# Minibinder design against the Algoriphagus WxcM-like C-terminal domain

The target is the WxcM-like C-terminal domain from Algoriphagus.

Target sequence: MATTELNNKRLEYHAPWQIEIPGHANESGSVHFWENFQLFPNGVLRCFWISGVKEGESRGNHAHWQESQVIVSIAGKLEIKVIGLDGNTTVFILERPGVGLYIPPLNWIEIHFSADAVLLGLGDRAFSEADYIRDKNYFGSLQ

Starting binder sequence: GLSKEEAGKLANFVQFSLVEIEQKNGGDPAKAKEIQKIGKEARRLLKAGNEAAFDRLVDENLPPELREELAEFKKEVYAARQ

Folding the sequences together gives this model.
């Protein structure tokens, strides 16, 4: 049974950063994999992918209280606008599977997709609606 | 009174505690809305300096274990002022 251990309630804010996703490629294709227990000590507890997003539409539009995520572009291009709890705005471009974005809690994200983009997401917690911050004005009030 | 940073830490502790309770209880979406409302109120009360109302909110919504943890966290937050 999971407990409230790990002092998650004392979480300090950290901004997101780009990471390398291990893998190898040749003329016949590529493979990439996730085995990073430093960032995800309990492994991946949820995995999701998003495709078929019409150009000009966005996804995300939320922050999380406790979940950390890694976002990877497995096809196409992702433009990820992040508004941190510190009020700073940063834009990351992901356009190949060997580069991911590690997004700690309390970072508001808005994601725009190229026409052919497919986003892979990895999360370190099971889905919890209570963990979402979906009101952008409320998120701003936390800053 | 509490500084903005201190109020934020205490409010976050309550919010994170409520999220963890919800996760242990299977992630009920209807309860998620209630939890968000309670967390927002806790933050509002602390920002307003209404610690008595914040304490009552905590007593009504957190189990004894988490109330004890919060009390210890408060001591840590106040001690860090040195």
């Amino acid at each position: 049974m999971a407990t409230t251990e790990l002092n998650n309630k004392r979480l300090e804010y950290h901004a997101p950063w780009q990471i390398e996703i291990p893998g190898h490629a040749n003329e016949s294709g590529s493979v990439h994999f996730w085995e990073n227990f430093q960032l995800f000590p309990n492994g991946v507890l949820r995995c999701f992918w998003i495709s078929g997003v019409k150009e000009g539409e966005s996804r995300g539009n939320h922050a999380h209280w406790q979940e950390s995520q890694v976002i990877v572009s497995i096809a196409g291009k992702l433009e990820i606008k992040v508004i941190g709890l510190d009020g700073n705005t940063t834009v990351f471009i992901l356009e190949r599977p060997g580069v991911g974005l590690y997004i700690p809690p309390l970072n508001w994200i808005e994601i725009h997709f190229s026409a052919d983009a497919v986003l892979l997401g990895l999360g370190d917690r099971a889905f919890s609606e209570a963990d979402y911050i979906r009101d952008k004005n409320y998120f701003g009030s936390l800053q | 009174g509490l500084s903005k940073e201190e109020a934020g830490k205490l409010a976050n502790f309550v919010q994170f505690s409520l999220v963890e309770i919800e996760q242990k209880n299977g992630g009920d979406p209807a309860k998620a809305k209630e939890i968000q409302k309670i967390g927002k109120e806790a933050r509002r009360l602390l920002k307003a300096g209404n610690e008595a109302a914040f304490d009552r909110l905590v007593d009504e919504n957190l189990p004894p274990e988490l109330r004890e943890e919060l009390a210890e966290f408060k001591k840590e937050v106040y001690a860090a002022r040195q």

Every binding outcome here is computed from predicted structures, and nothing is measured.

## 1. Glu22Leu

Carrying Glu22Leu, the binder is predicted to bind less well than the starting design. On binder helix 1, Glu22 hydrogen-bonds to target Ser128 and rests against Ala130. Leucine keeps the Ala130 contact but has no polar group to offer the serine, which probably explains the loss.

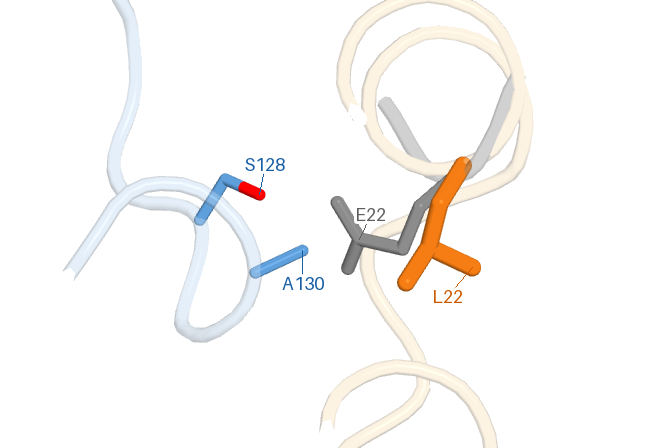
Glu22Leu, with the old side chain in gray, the new one in orange and target Ser128 and Ala130 in blue. In every panel, a dashed line is a polar contact in that particular model; only those that persist from model to model count as bonds in the text.

## 2. Phe16Trp

With Phe16Trp on helix 1, predicted binding appears greatly enhanced. Both rings lie against target Lys9, Leu11, Trp65 and Gln66, and the binder backbone hydrogen-bonds to Gln66. Tryptophan trades a contact with target Asn8 for Arg10 and adds a side-chain hydrogen bond to Gln66, so its larger ring and polar NH seem to suit this partly polar patch.

Binder Asn12 also engages target Trp65 and Leu142, while some contacts elsewhere lapse. This variant becomes the working design.

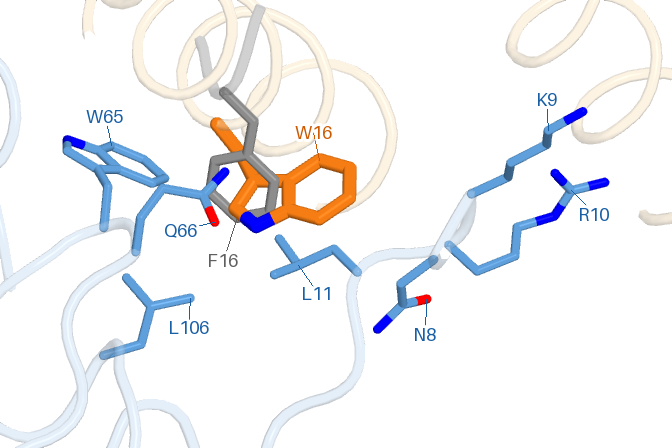
Phe16Trp among target Asn8, Lys9, Arg10, Leu11, Trp65 and Gln66.

## 3. Glu20Arg

Versus the working design, Glu20Arg is predicted to bind worse. Glu20, on helix 1, forms a salt bridge with target Arg125 and touches Leu6 and Gln66. Arginine gives these up and puts a positive charge near target Arg10, and binder Trp16 loses its side-chain hydrogen bond. Exchanging attraction for repulsion is the likely cause.

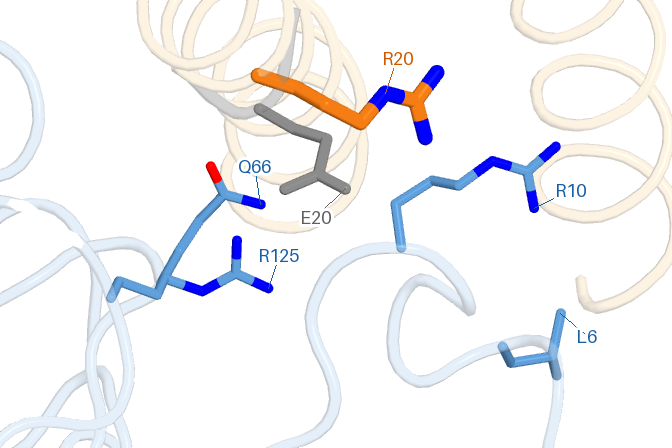
Glu20Arg with target Leu6, Arg10, Gln66 and Arg125.

## 4. Ala32His

The Ala32His variant is expected to bind less avidly than the working design. Ala32, on helix 2, sits against target Glu129 and Ala130. Histidine retains both contacts and adds a hydrogen bond to the Glu129 backbone, so the contacts do not explain the decline.

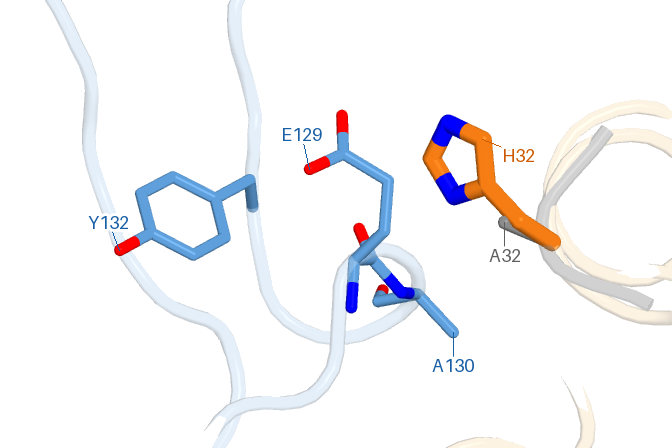
Ala32His beside target Glu129, Ala130 and Tyr132.

## 5. Gly39Tyr

Carrying Gly39Tyr, the binder is severely impaired in predicted binding relative to the working design. Gly39, on helix 2, only grazes target Tyr138. With tyrosine there, the binder cannot be placed reliably on the target, perhaps because a large ring has no room where the surfaces approach.

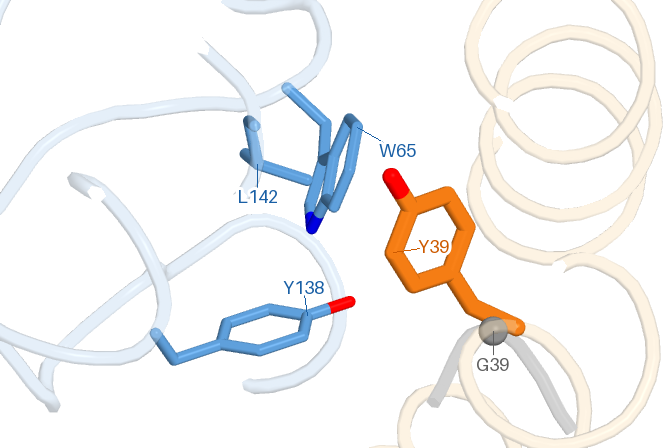
Gly39Tyr with target Trp65, Tyr138 and Leu142.

## 6. Gln23Pro

In the presence of Gln23Pro, modelled binding appears about the same. Gln23, on helix 1, hydrogen-bonds to target Arg125 and Asp131 and touches Ser128, whereas proline makes no lasting contact. New contacts from binder Glu20, Glu22 and Lys24 may compensate. The working design keeps glutamine.

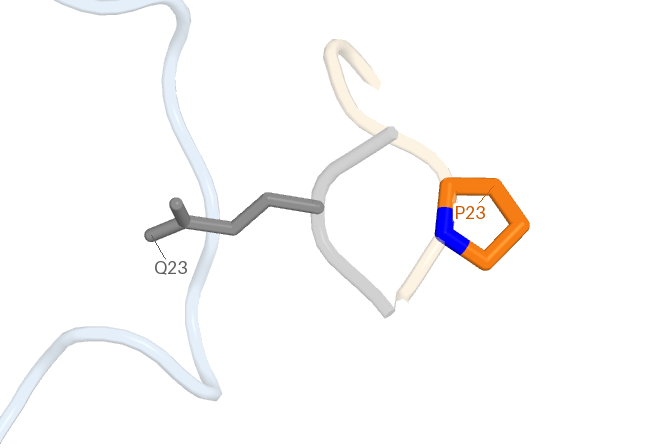
Gln23Pro, with the old binder laid onto the new pose and no target residue near enough to draw.

## 7. Lys24Glu

Versus the working design, Lys24Glu is predicted to bind about equally well. Lys24, on helix 1, donates a hydrogen bond to the backbone of target Glu5, while glutamate finds no steady partner. That bond seems to contribute little, and the replacement is not kept.

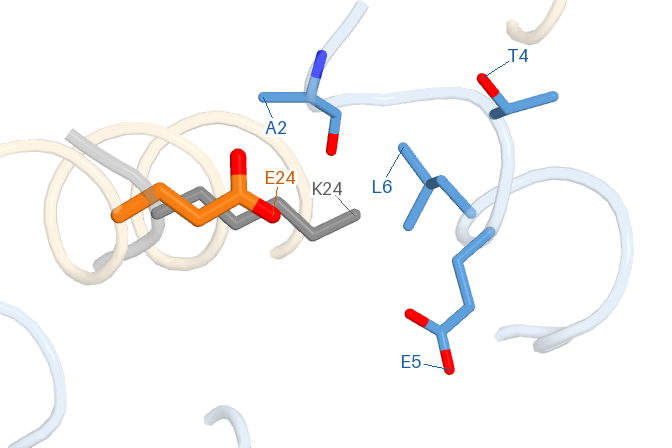
Lys24Glu near target Ala2, Thr4, Glu5 and Leu6.

## 8. Gln15Leu

The Gln15Leu variant is expected to bind far less avidly than the working design. Gln15, on helix 1, lies against target Trp65 and Tyr138 and hydrogen-bonds to the tyrosine. Leucine keeps only the Trp65 contact, the binder shifts, and its Asn12 lets go of target Trp65 and Leu142. The amide may help to hold the helix in position.

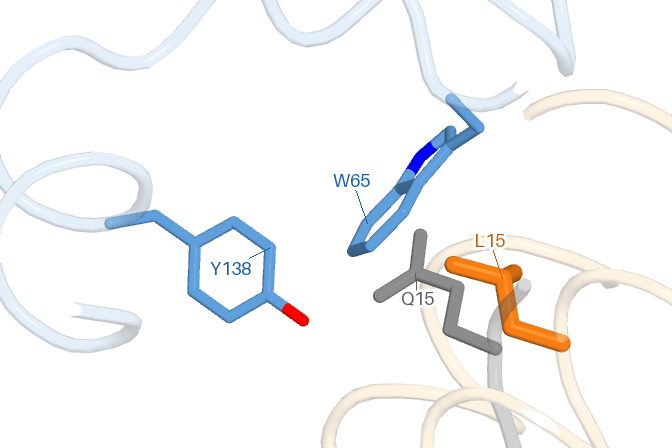
Gln15Leu with target Trp65 and Tyr138.

## 9. Glu20Asp

Carrying Glu20Asp, the binder is essentially unchanged in predicted binding. The shorter side chain no longer reaches target Leu6 but preserves the Arg125 salt bridge and the Gln66 contact. Together with Glu20Arg, this suggests that charge matters more than length here. The working design retains Glu20.

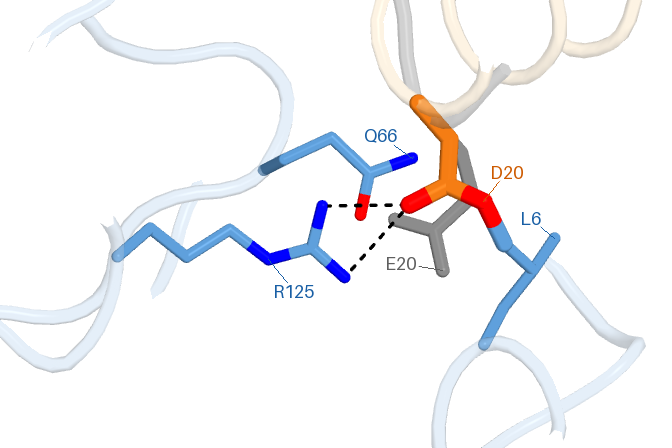
Glu20Asp with target Leu6, Gln66 and Arg125.

## 10. Glu69Val

With Glu69Val, computed binding appears largely unaffected. Glu69, on helix 4, lies along target Lys9 and forms a salt bridge with it, while valine touches target Leu6 instead. The nonpolar contact may offset the lost charge pair, or the pair may be worth little. Valine is not carried forward.

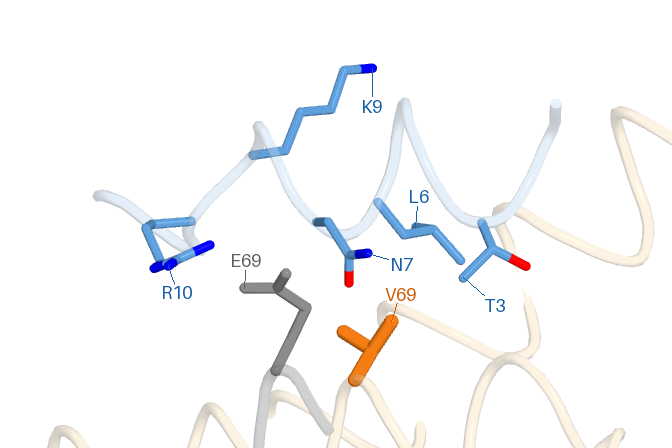
Glu69Val near target Thr3, Leu6, Asn7, Lys9 and Arg10.

## 11. Glu69Asp

Versus the working design, Glu69Asp is predicted to bind better. Aspartate keeps the contact and salt bridge with target Lys9 and also touches Leu6, so it may benefit from combining what glutamate and valine each offer. Binder Glu20 gains a hydrogen bond to target Gln66, and binder Ile21 meets target Thr4 and Glu5. Asp69 joins Trp16 in the working design.

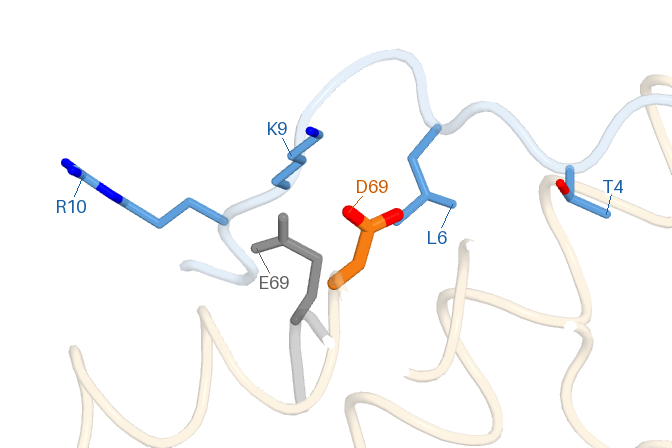
Glu69Asp near target Thr4, Leu6, Lys9 and Arg10.

## 12. Gln15Glu

The Gln15Glu variant is expected to bind less avidly than the working design. Glutamine touches target Trp65 and hydrogen-bonds to Tyr138, while glutamate touches and hydrogen-bonds to both, so the local contacts do not explain the result. The binder does shift, losing contacts with target Leu6 and Asn7. That movement, or the cost of partly burying a charge, may outweigh the added bond.

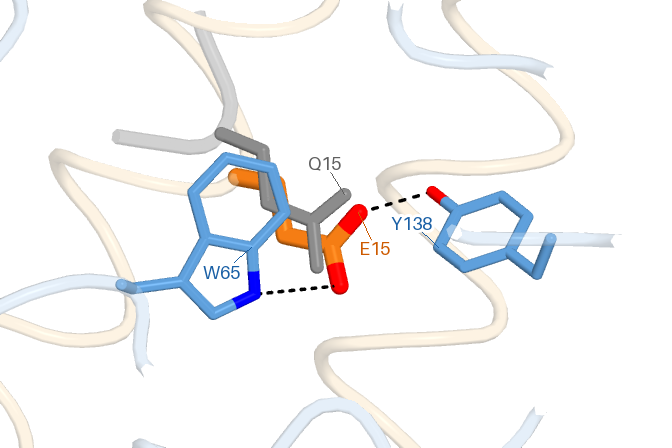
Gln15Glu with target Trp65 and Tyr138.

## 13. Trp16Tyr

Carrying Trp16Tyr, the binder is predicted to bind much more weakly than the working design. Tyrosine preserves the hydrogen bonds to target Gln66 and the contacts with Leu11 and Trp65, but no longer reaches Lys9 or Arg10. Binder Ser17 and Glu20 also lose contacts with target Leu6 and Asn7, respectively. Hydrogen bonding alone therefore seems insufficient, and the breadth of the indole ring probably matters.

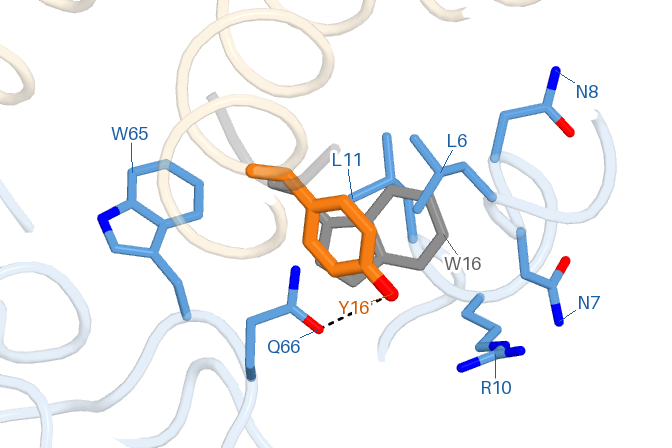
Trp16Tyr among target Leu6, Asn7, Asn8, Arg10, Leu11, Trp65 and Gln66.

## 14. Lys9Val

With Lys9Val on the binder's helix 1, predicted binding appears sharply diminished. Neither side chain holds a steady contact with the target, so direct contacts offer no explanation. The binder shifts and loses contacts with target Leu6 and Asn7. Valine's branched side chain is poorly suited to helices and might disturb this one.

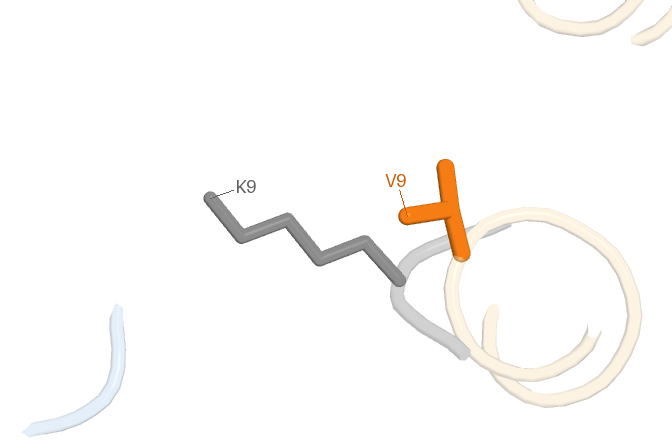
Binder Lys9Val, with no target residue near enough to draw.

## 15. Phe73Gln

Versus the working design, Phe73Gln is predicted to bind better. Phe73, on helix 4, has no stable partner at this stage, whereas glutamine hydrogen-bonds to the backbone of target Lys9 and leans on Arg10. A flexible amide plausibly suits this polar loop better than a phenyl ring.

The binder also repositions, giving up contacts with target Leu6 and Asn7 while its Lys4 reaches target Gly140, Ser141 and Gln143. Gln73 enters the working design.

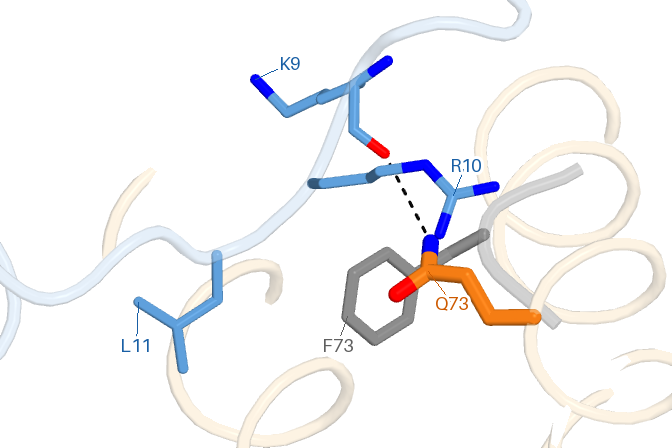
Phe73Gln beside target Lys9, Arg10 and Leu11.

## 16. Glu68Ala

The Glu68Ala variant is expected to bind much as the working design does. Neither residue at this helix 4 position engages the target consistently, which fits the neutral result. Glu68 stays.

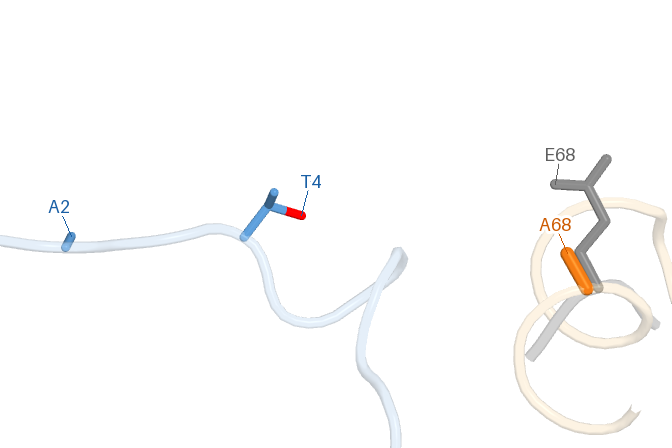
Glu68Ala with target Ala2 and Thr4.

## 17. Glu20Asp

Carrying Glu20Asp, now alongside Asp69 and Gln73, the binder is about level with the working design in predicted binding. In this pose Glu20 pairs with target Lys9 and touches Gln66. Aspartate does both and adds a salt bridge to target Arg125. Contacts elsewhere are both gained and lost, which may leave no net benefit, and Glu20 is retained.

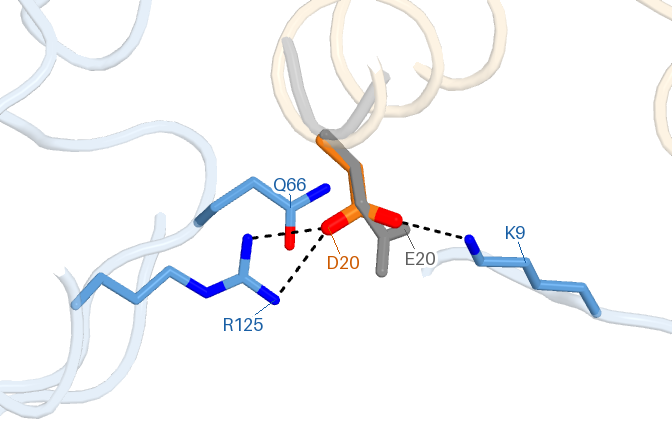
Glu20Asp with target Lys9, Gln66 and Arg125.

## 18. Gln73Lys

In the presence of Gln73Lys, modelled binding appears diminished. Lysine loses glutamine's hydrogen bond to the target Lys9 backbone and its contact with Arg10, and binder Phe13 parts from both residues. A positive charge is probably unwelcome beside this basic pair. The working design keeps Gln73.

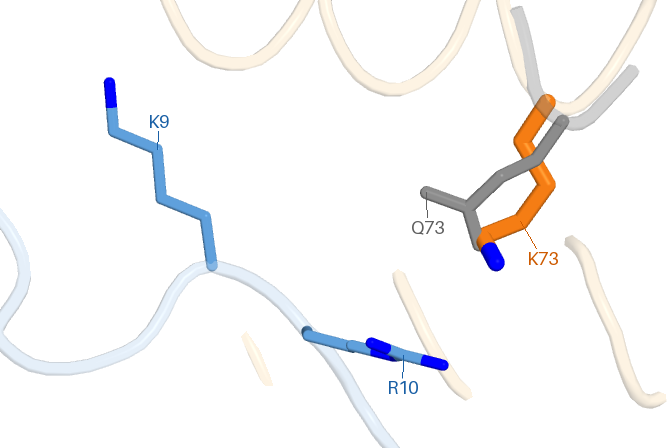
Gln73Lys beside target Lys9 and Arg10.

## Final design

The best design carries Phe16Trp, Glu69Asp and Phe73Gln. It is predicted to bind far better than the starting design, and its interface is modelled with confidence.

Final binder sequence: GLSKEEAGKLANFVQWSLVEIEQKNGGDPAKAKEIQKIGKEARRLLKAGNEAAFDRLVDENLPPELREDLAEQKKEVYAARQ

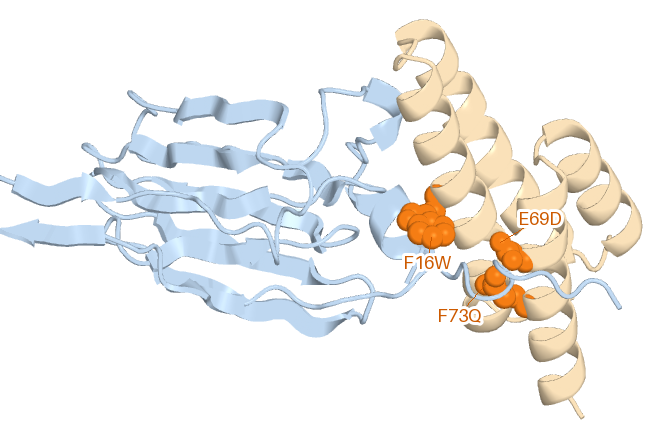
The final complex, with the target in pale blue, the binder in pale orange and the side chains from Phe16Trp, Glu69Asp and Phe73Gln as orange spheres.

## What this target wants from a binder

The predictions favor an interface centered on binder helix 1. Tryptophan at position 16, preferred to phenylalanine or tyrosine, spans target Lys9 to Leu11, Trp65 and Gln66. Position 15 favors a neutral amide that hydrogen-bonds to target Tyr138, and position 20 favors an acid of either length near target Lys9 and Arg125. Binder Asn12, Phe13, Val19, Arg43 and Glu76 also contact the target, though no variant tests them.

On helix 4, the predictions favor aspartate at 69 and glutamine at 73, facing the target's basic loop. Asp69 still touches target Lys9 in the final design but no longer forms the salt bridge, so its advantage may not rest on charge. Binder positions 23, 24 and 68 tolerate the replacements tried.

The predictions argue against positive charge at binder positions 20 and 73, bulky rings in place of Ala32 or Gly39, leucine at 15 or 22, and glutamate at 15. They also disfavor valine at binder position 9, even though it makes no steady contact with the target.